# Mutating an antibody against an ArnR1-like winged helix domain

The antibody covered a mostly helical surface of its target, an ArnR1-like winged helix-turn-helix domain-containing protein from Nitrososphaera. That surface mixed charged side chains with hydrophobic patches.

Target: MQKMTAGRRKSKRNKLEIYATILEVIRLGTDRITRISYGVGVPLDRLNVMASDLCSFGLARKMADDEGTRYSITPRGSEFLDTYWKMKGFLEIMGDGEY

Starting antibody Fv: VH: QVQLQESGPGLVKPSQTLSLTCTVSGYSITSGYDWNWIRQHPGKGLEWIGYIDSDGSIDYNPSLKSRVTISRDTSKNQFSLKLSSVTAADTAVYYCAREDREKSYWGQGTLVTVSS VL: DVVMTQSPLSLPVTLGQPASISCRSSQSLSLSFGNNFLEWFQQRPGQSPRLLIYGASNRASGVPDRFSGSGSGTDFTLKISRVEAEDVGVYYCYQGLFYSLTFGQGTKLEIK

Computed backbone of the complex, before any changes:
């Protein structure tokens, strides 16, 4: 059974693009896992795995307090995100955008 | 089918604590989504109060944060709102709602009047 | 906080004629991948709000095709191609992407 929210793939997004989108949402200040899932458009189960990956890569950081868990972007995560957008801009000039 | 229903007193005296409970059926509040409280003042629009998410993480509207507490009872599949030190300005219809990206589930709303 | 501003706040419309409601946000609701995080809700008299449009332009389940949404960035529009009596109510734009979650002031649609 396919869900329309998270399973609707208008165009296939590669995993790198999804990681970049997660980091973009976090950097903009959306730092609760359910809000990140909402903003990225990825099912919560998959988003949990990918957020964990980003933390293990040192691109994001998970913090907890008495009100719950938040994610933040690291300096390396910001550098990754900026580099990704620069590269994507070059790919669009080349007329494909899918390198 | 997911259903949400608010319950609690319809009349609260000034300076007391407003206390409401949302009972959820058809979906576990620990399985996903944000579980919201939203209110609507007479003659005004909608105001977001806060949510508790499926992990138990909480965010509040900054304008209300000093007076609001949201909590849950996962064994009863309920989440609750407490708003302390109420005044007449807190008179409103209070809704609980599950936010989905493509769907929206709201309770029927409950009017809470703050009056002497 | 993201401020959501609707125009007009009162919208009298002749039955069968088109209606248009504008919503402007103080921040872009578009992510770099082109997704638009703007929703429209309808609240009929005496009822709870109901989702009409998500992602700025997608109709929620059960919403008639006379409703359409458009826009990107900071400017969004809800259109009703031919207003029917059941469309009377208050319409809200909403953003749930950025903390704190915010609604527009509402637009009251009435038949004239």
């Amino acid at each position: 059974m396919q869900k329309m929210t998270a399973g609707r793939r208008k165009s296939k997004r590669n995993k790198l693009e999804i990681y970049a989108t997660i980091l973009e949402v976090i950097r903009l200040g959306t730092d609760r896992i359910t809000r990140i899932s909402y903003g990225v458009g990825v099912p919560l189960d998959r988003l949990n795995v990918m957020a964990s990956d980003l933390c293990s890569f040192g691109l994001a950081r998970k913090m907890a307090d008495d009100e719950g868990t938040r994610y933040s972007i690291t300096p390396r995560g910001s550098e990754f995100l900026d580099t990704y957008w620069k590269m994507k801009g070059f790919l669009e000039i080349m007329g494909d955008g899918e390198y | 089918q997911v259903q949400l229903q608010e319950s609690g007193p319809g009349l609260v005296k000034p300076s007391q604590t407003l206390s409401l409970t949302c009972t959820v059926s058809g979906y576990s509040i620990t399985s996903g989504y944000d579980w919201n409280w939203i209110r609507q003042h007479p003659g005004k629009g909608l105001e977001w109060i806060g949510y508790i998410d499926s992990d138990g993480s909480i965010d509040y509207n900054p304008s209300l944060k000093s007076r609001v507490t949201i909590s849950r009872d996962t064994s009863k599949n309920q989440f609750s709102l407490k708003l302390s030190s109420v005044t007449a300005a807190d008179t409103a219809v209070y809704y609980c709602a599950r936010e989905d990206r493509e769907k929206s589930y709201w309770g029927q709303g409950t009017l809470v009047t703050v009056s002497s | 906080d993201v401020v959501m501003t609707q125009s007009p706040l009162s919208l009298p419309v002749t039955l069968g004629q088109p209606a248009s409601i504008s919503c402007r946000s103080s921040q872009s609701l578009s992510l770099s991948f082109g997704n638009n995080f703007l929703e429209w809700f309808q609240q009929r008299p005496g009822q709870s709000p109901r989702l009409l449009i998500y992602g700025a332009s997608n109709r929620a389940s059960g919403v008639p095709d006379r409703f359409s949404g458009s826009g990107s960035g900071t400017d969004f529009t809800l259109k009703i191609s031919r207003v029917e009596a059941e469309d009377v109510g208050v319409y809200y734009c909403y953003q749930g992407l950025f903390y704190s979650l915010t609604f527009g002031q509402g637009t009251k649609l009435e038949i004239k």

Numbering runs sequentially along each chain. At the start, the heavy chain met target Arg32, Thr34, Arg35 and a stretch from Glu67 to Arg70. The light chain lay across target Glu24, Val25, Leu28 and Trp85, and both chains reached target Arg35 and Tyr38.

Every structure here was modelled, and every outcome was predicted from those models rather than measured. Each candidate was compared with the current lead, initially the starting antibody.

## Light-chain Y94F and F98S

Together, Y94F and F98S produced essentially unaltered predicted binding. Light-chain Tyr94 had grazed target Arg35 and Tyr38, while Phe94 made no lasting contact. Ser98 gave up Phe98's packing against target Leu28, and light-chain Asn35 gained a hydrogen bond to the target Gly39 backbone, possibly compensating. Neither mutation was kept.

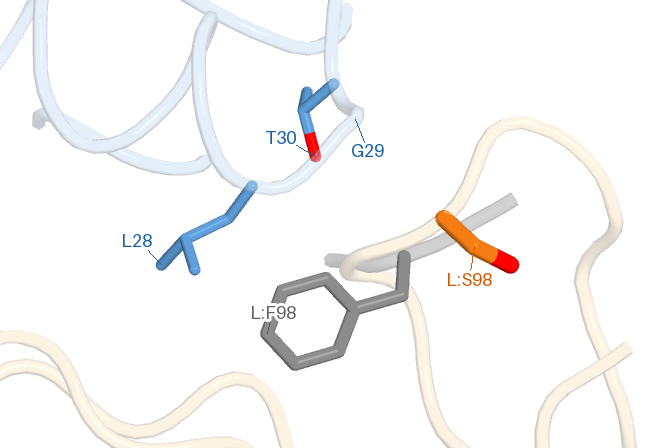
Light-chain F98S beside target Leu28, Gly29 and Thr30, with the old side chain gray, the new one orange and target residues blue. These views use one predicted model apiece and draw its polar contacts as dashes; a bond that most other predictions lack is treated as absent in the text.

## Light-chain F33N

The F33N variant was predicted to bind more tightly and became the current lead. In CDR-L1, Phe33 had rested against target Glu17, Ala20, Thr21, Tyr84 and Trp85, whereas Asn33 only brushed Glu17, Thr21 and Trp85. Lost contacts do not explain a gain, though a small polar group may have suited this partly polar surface.

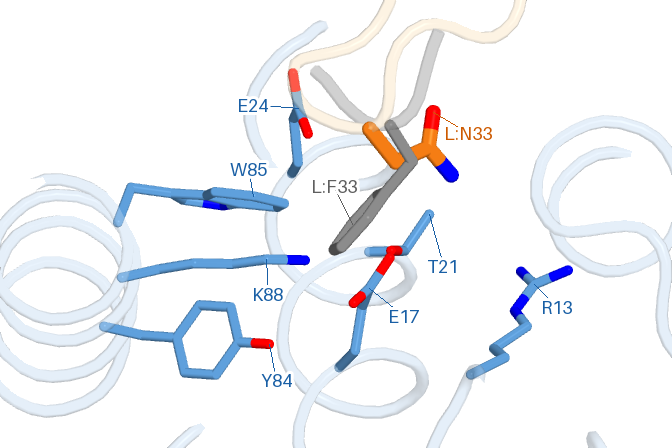
Light-chain F33N near target Glu17, Thr21, Tyr84 and Trp85.

## Light-chain Y94I

Under Y94I, predicted affinity fell sharply, and the mutation was dropped. Tyr94 had only skimmed target Arg35 and Tyr38, yet with isoleucine the complex could not be modelled reliably. Since phenylalanine had been tolerated, an aromatic ring here may support the shape of CDR-L3.

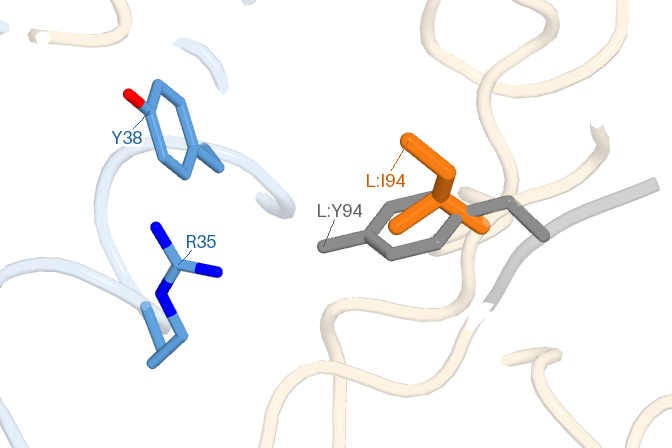
Light-chain Y94I with target Arg35 and Tyr38.

## Light-chain L31D

Against the current lead, the L31D variant was predicted to bind far more weakly and was discarded. Leu31 had nestled against target Glu24 and Val25, while Asp31 retained only a faint contact with Glu24. Replacing hydrophobic packing with a carboxylate beside another acid probably cost twice over.

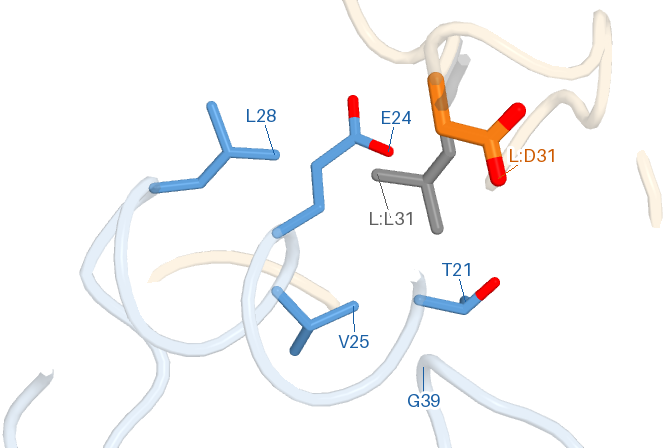
Light-chain L31D near target Glu24 and Val25.

## Heavy-chain Y60K and light-chain S32E

This pair produced little change in predicted binding and was not kept. Heavy-chain Lys60 formed a salt bridge with target Glu67, which Tyr60 had only grazed. Light-chain Glu32 kept the backbone hydrogen bond to target Glu24 but replaced serine's side-chain bond with a nearby like charge. Heavy-chain Asp59 also approached target Asp31. Attraction and repulsion may have cancelled.

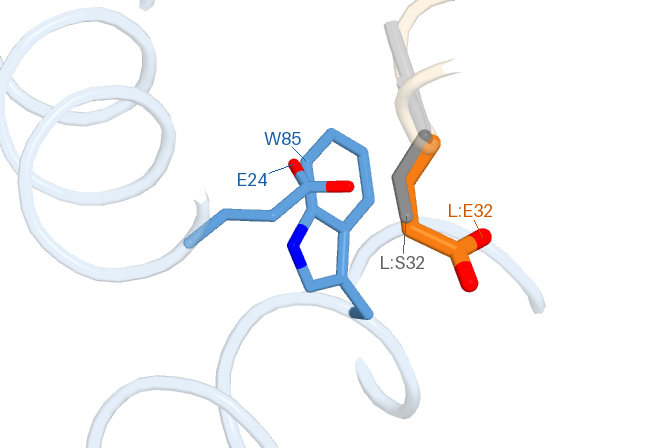
Light-chain S32E with target Glu24 and Trp85.

## Heavy-chain Y33M and S57T

The variant with Y33M and S57T was expected to bind less tightly and was set aside. Met33 lost Tyr33's slight contact with target Thr34. Thr57 lay against target Arg32 and Gly68 but lacked serine's hydrogen bond to the Thr69 backbone, and heavy-chain Asp53 lost its bond to Thr34. Those missing bonds could explain the decline, though neither mutation was tested alone.

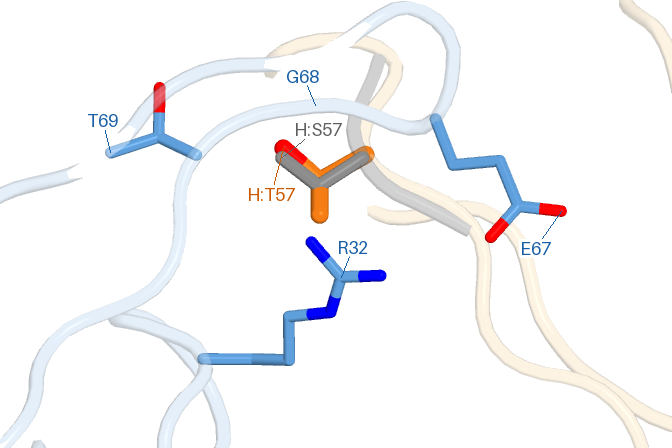
Heavy-chain S57T among target Arg32, Glu67, Gly68 and Thr69.

## Heavy-chain I58F and light-chain S32Y

Under these two mutations, predicted affinity held steady, so the current lead stood. Heavy-chain Phe58 preserved the backbone hydrogen bonds to target Arg32 and Glu67 and added packing against Glu67, which heavy-chain Asp59, a like charge, now neared. Light-chain Tyr32 traded serine's side-chain bond to target Glu24 for one to the Trp85 backbone and reached Lys88. Backbone bonds, which both positions retained, can survive very different side chains.

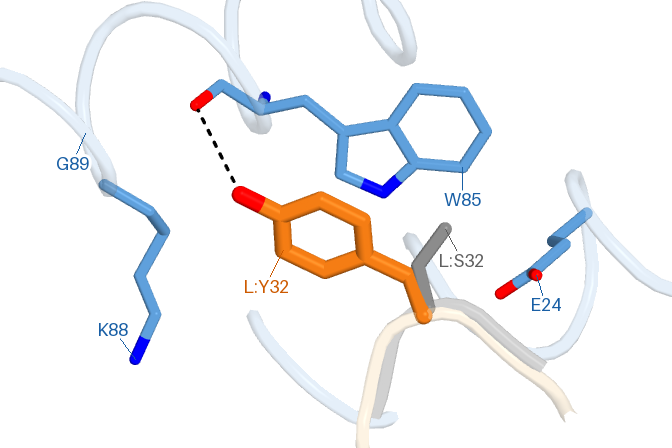
Light-chain S32Y near target Glu24, Trp85 and Lys88.

## Heavy-chain D34Q and R101Q

Compared with the current lead, this variant was predicted to bind about equally and was not adopted. Asp34 had hydrogen-bonded to target Thr34 and formed a salt bridge with Arg35, while Gln34 simply leaned on both. Gln101 lay against target Tyr38 as arginine had. Neither charge appeared essential.

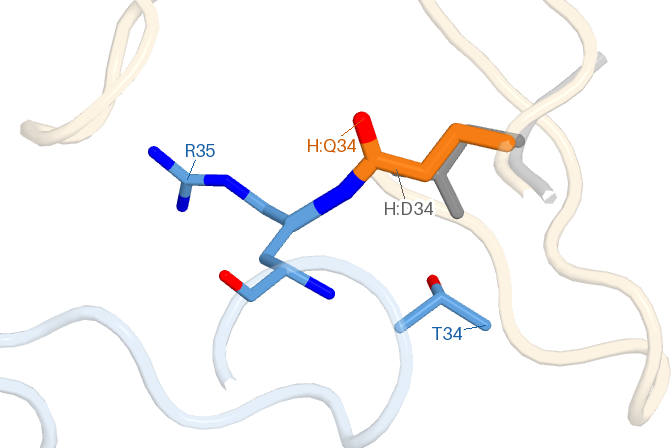
Heavy-chain D34Q with target Thr34 and Arg35.

## Heavy-chain D34A and light-chain S32R

This combination produced tighter predicted binding and became the current lead. Heavy-chain Ala34 gave up aspartate's bonds to target Thr34 and Arg35, and light-chain Leu101 loosened against Arg35. Light-chain Arg32 lay along target Glu24 and Trp85, keeping the backbone bond to Glu24, but formed no salt bridge and sat near target Arg27. These contacts do not explain the gain, and neither mutation can be credited alone.

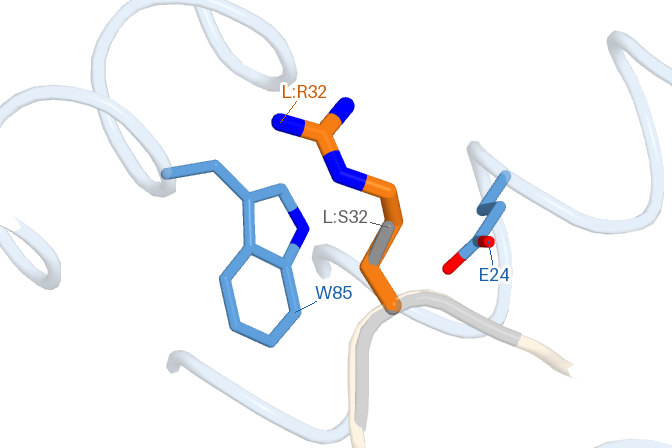
Light-chain S32R with target Glu24 and Trp85.

## Light-chain L101E

The L101E variant was expected to bind far less tightly and was rejected. Glu101 made a salt bridge with target Arg35, which leucine had only brushed. However, heavy-chain Glu99 lost its hydrogen bond to target Tyr38, and heavy-chain Asp59 its packing against target Arg32. Desolvating an added charge may have cost more than the bridge repaid.

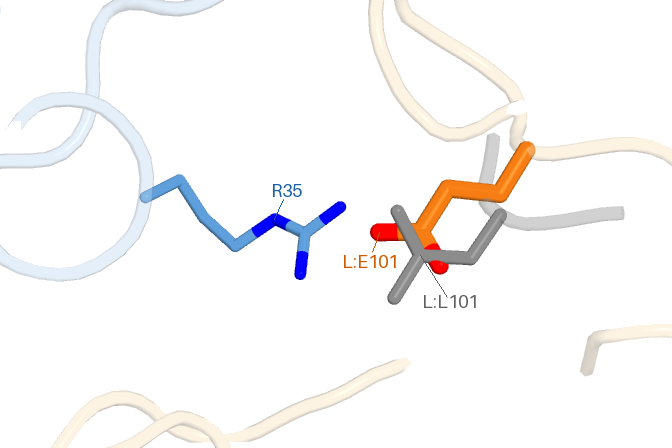
Light-chain L101E with target Arg35.

## Heavy-chain R101S and light-chain L31M

Under this pair, predicted affinity went down, and both were dropped. Heavy-chain Ser101 still met target Tyr38, and light-chain Met31 added target Leu28 to leucine's contacts. Meanwhile, heavy-chain Glu99 lost its hold on Tyr38, and heavy-chain Asp59 its packing against target Arg32. Those indirect losses may have mattered, but either mutation could have caused them.

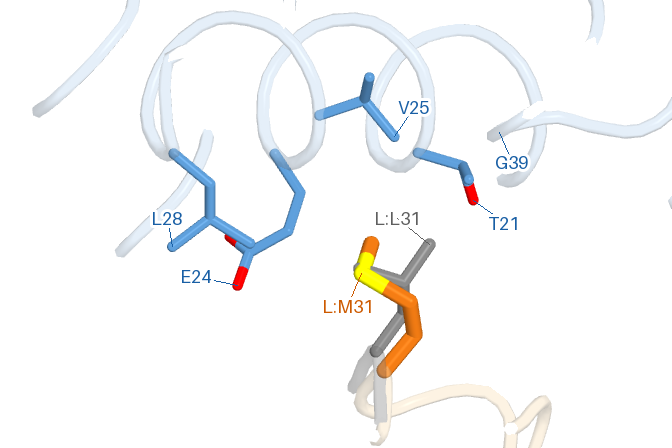
Light-chain L31M near target Glu24, Val25 and Leu28.

## Heavy-chain R101Y

The R101Y variant and the current lead were predicted to bind alike, so arginine stayed. Tyrosine rested against target Tyr38 just as arginine had, suggesting that this CDR-H3 position supplied contact surface more than charge.

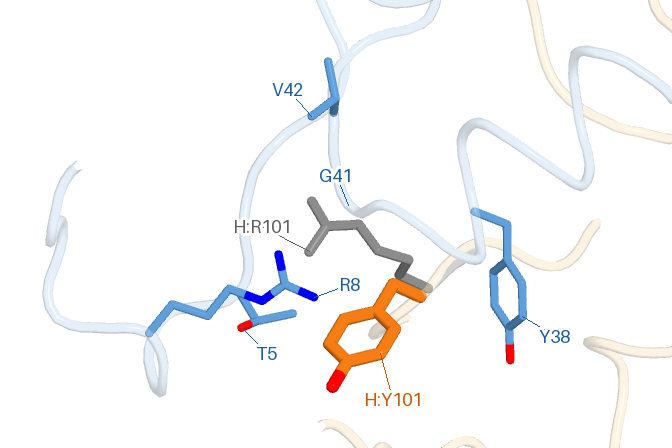
Heavy-chain R101Y near target Tyr38 and Gly41.

## Light-chain G96L

G96L left predicted binding much as it was and was not retained. Leucine exchanged glycine's backbone hydrogen bond to target Arg35 for packing against Tyr38. Heavy-chain Arg101 gained a bond to the Tyr38 backbone and light-chain Asn33 one to target Thr21, while heavy-chain Glu99 lost its bond to Tyr38. The exchanges apparently balanced.

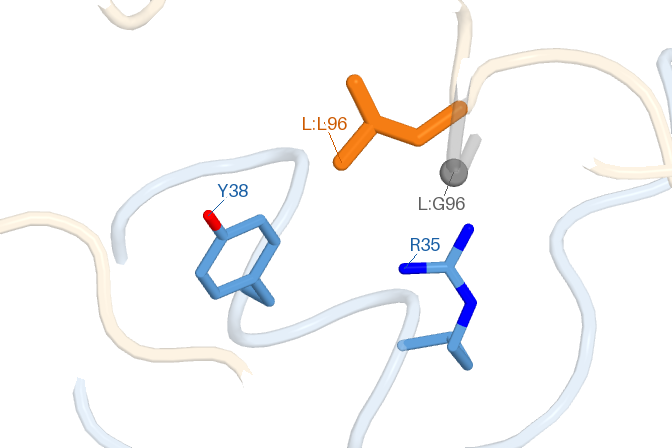
Light-chain G96L with target Arg35 and Tyr38.

## Light-chain F37V

The F37V variant was expected to bind more tightly and became the current lead. By then Phe37 touched only target Gly39, whereas valine reached Tyr38 too. Light-chain Asn33, Glu39 and Leu97 gained packing against target Glu17, Tyr38 and Val25, respectively. The smaller side chain probably let the light chain settle closer.

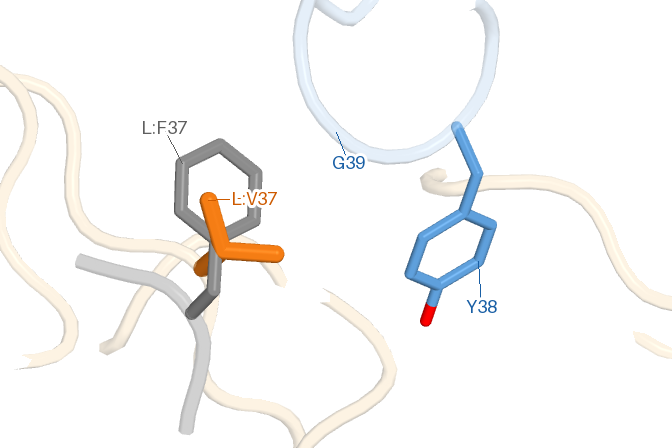
Light-chain F37V with target Tyr38 and Gly39.

## Heavy-chain D100N

Under D100N, predicted affinity stayed level, and aspartate was retained. Both residues merely skimmed target Tyr38, so the charge probably contributed little.

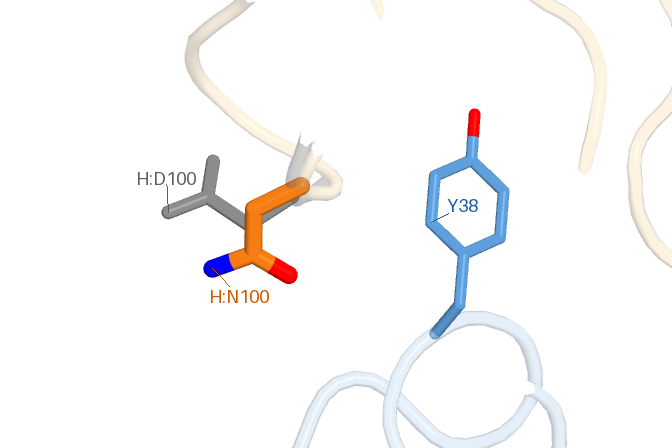
Heavy-chain D100N with target Tyr38.

## Heavy-chain Y60M

Beside the current lead, the Y60M variant was predicted to bind about the same and was not kept. Methionine lost tyrosine's glancing contact with target Glu67, consistent with a peripheral position.

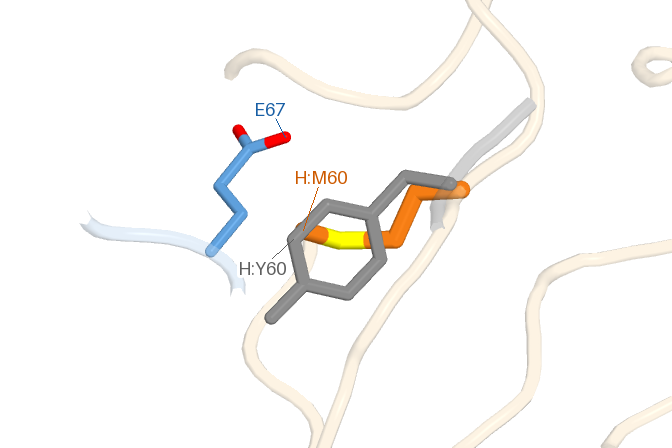
Heavy-chain Y60M with target Glu67.

## The final design and what the target wants

The best design carried heavy-chain D34A with light-chain S32R, F33N and F37V. It was predicted to bind far more tightly than the starting antibody, with a confidently modelled interface.

Final antibody Fv: VH: QVQLQESGPGLVKPSQTLSLTCTVSGYSITSGYAWNWIRQHPGKGLEWIGYIDSDGSIDYNPSLKSRVTISRDTSKNQFSLKLSSVTAADTAVYYCAREDREKSYWGQGTLVTVSS VL: DVVMTQSPLSLPVTLGQPASISCRSSQSLSLRNGNNVLEWFQQRPGQSPRLLIYGASNRASGVPDRFSGSGSGTDFTLKISRVEAEDVGVYYCYQGLFYSLTFGQGTKLEIK

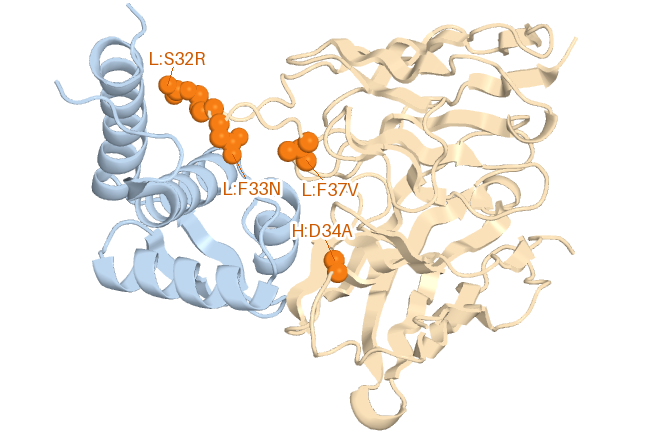
The final complex, with the target pale blue, the antibody pale orange and side chains that differ from the start as orange spheres.

The predictions favor keeping the polar contacts of CDR-H2: heavy-chain Asp53 to target Thr34, Ser57 to the Thr69 backbone, the Ile58 backbone to Arg32 and Glu67, and Asp59 to Arg32 and Arg70. Target Tyr38 was held by heavy-chain Glu99 and Arg101 and light-chain Glu39, although heavy-chain position 101 also accepted tyrosine or glutamine.

In the light chain, they favor leucine at 31 against target Glu24 and Val25, an aromatic ring at 94, and smaller residues than phenylalanine at 33 and 37, namely polar asparagine and hydrophobic valine. Light-chain arginine at 32 and heavy-chain alanine at 34 were favored as a pair. The changes to avoid were isoleucine at light-chain 94 and acids at light-chain 31 or 101, even where the acid formed a salt bridge.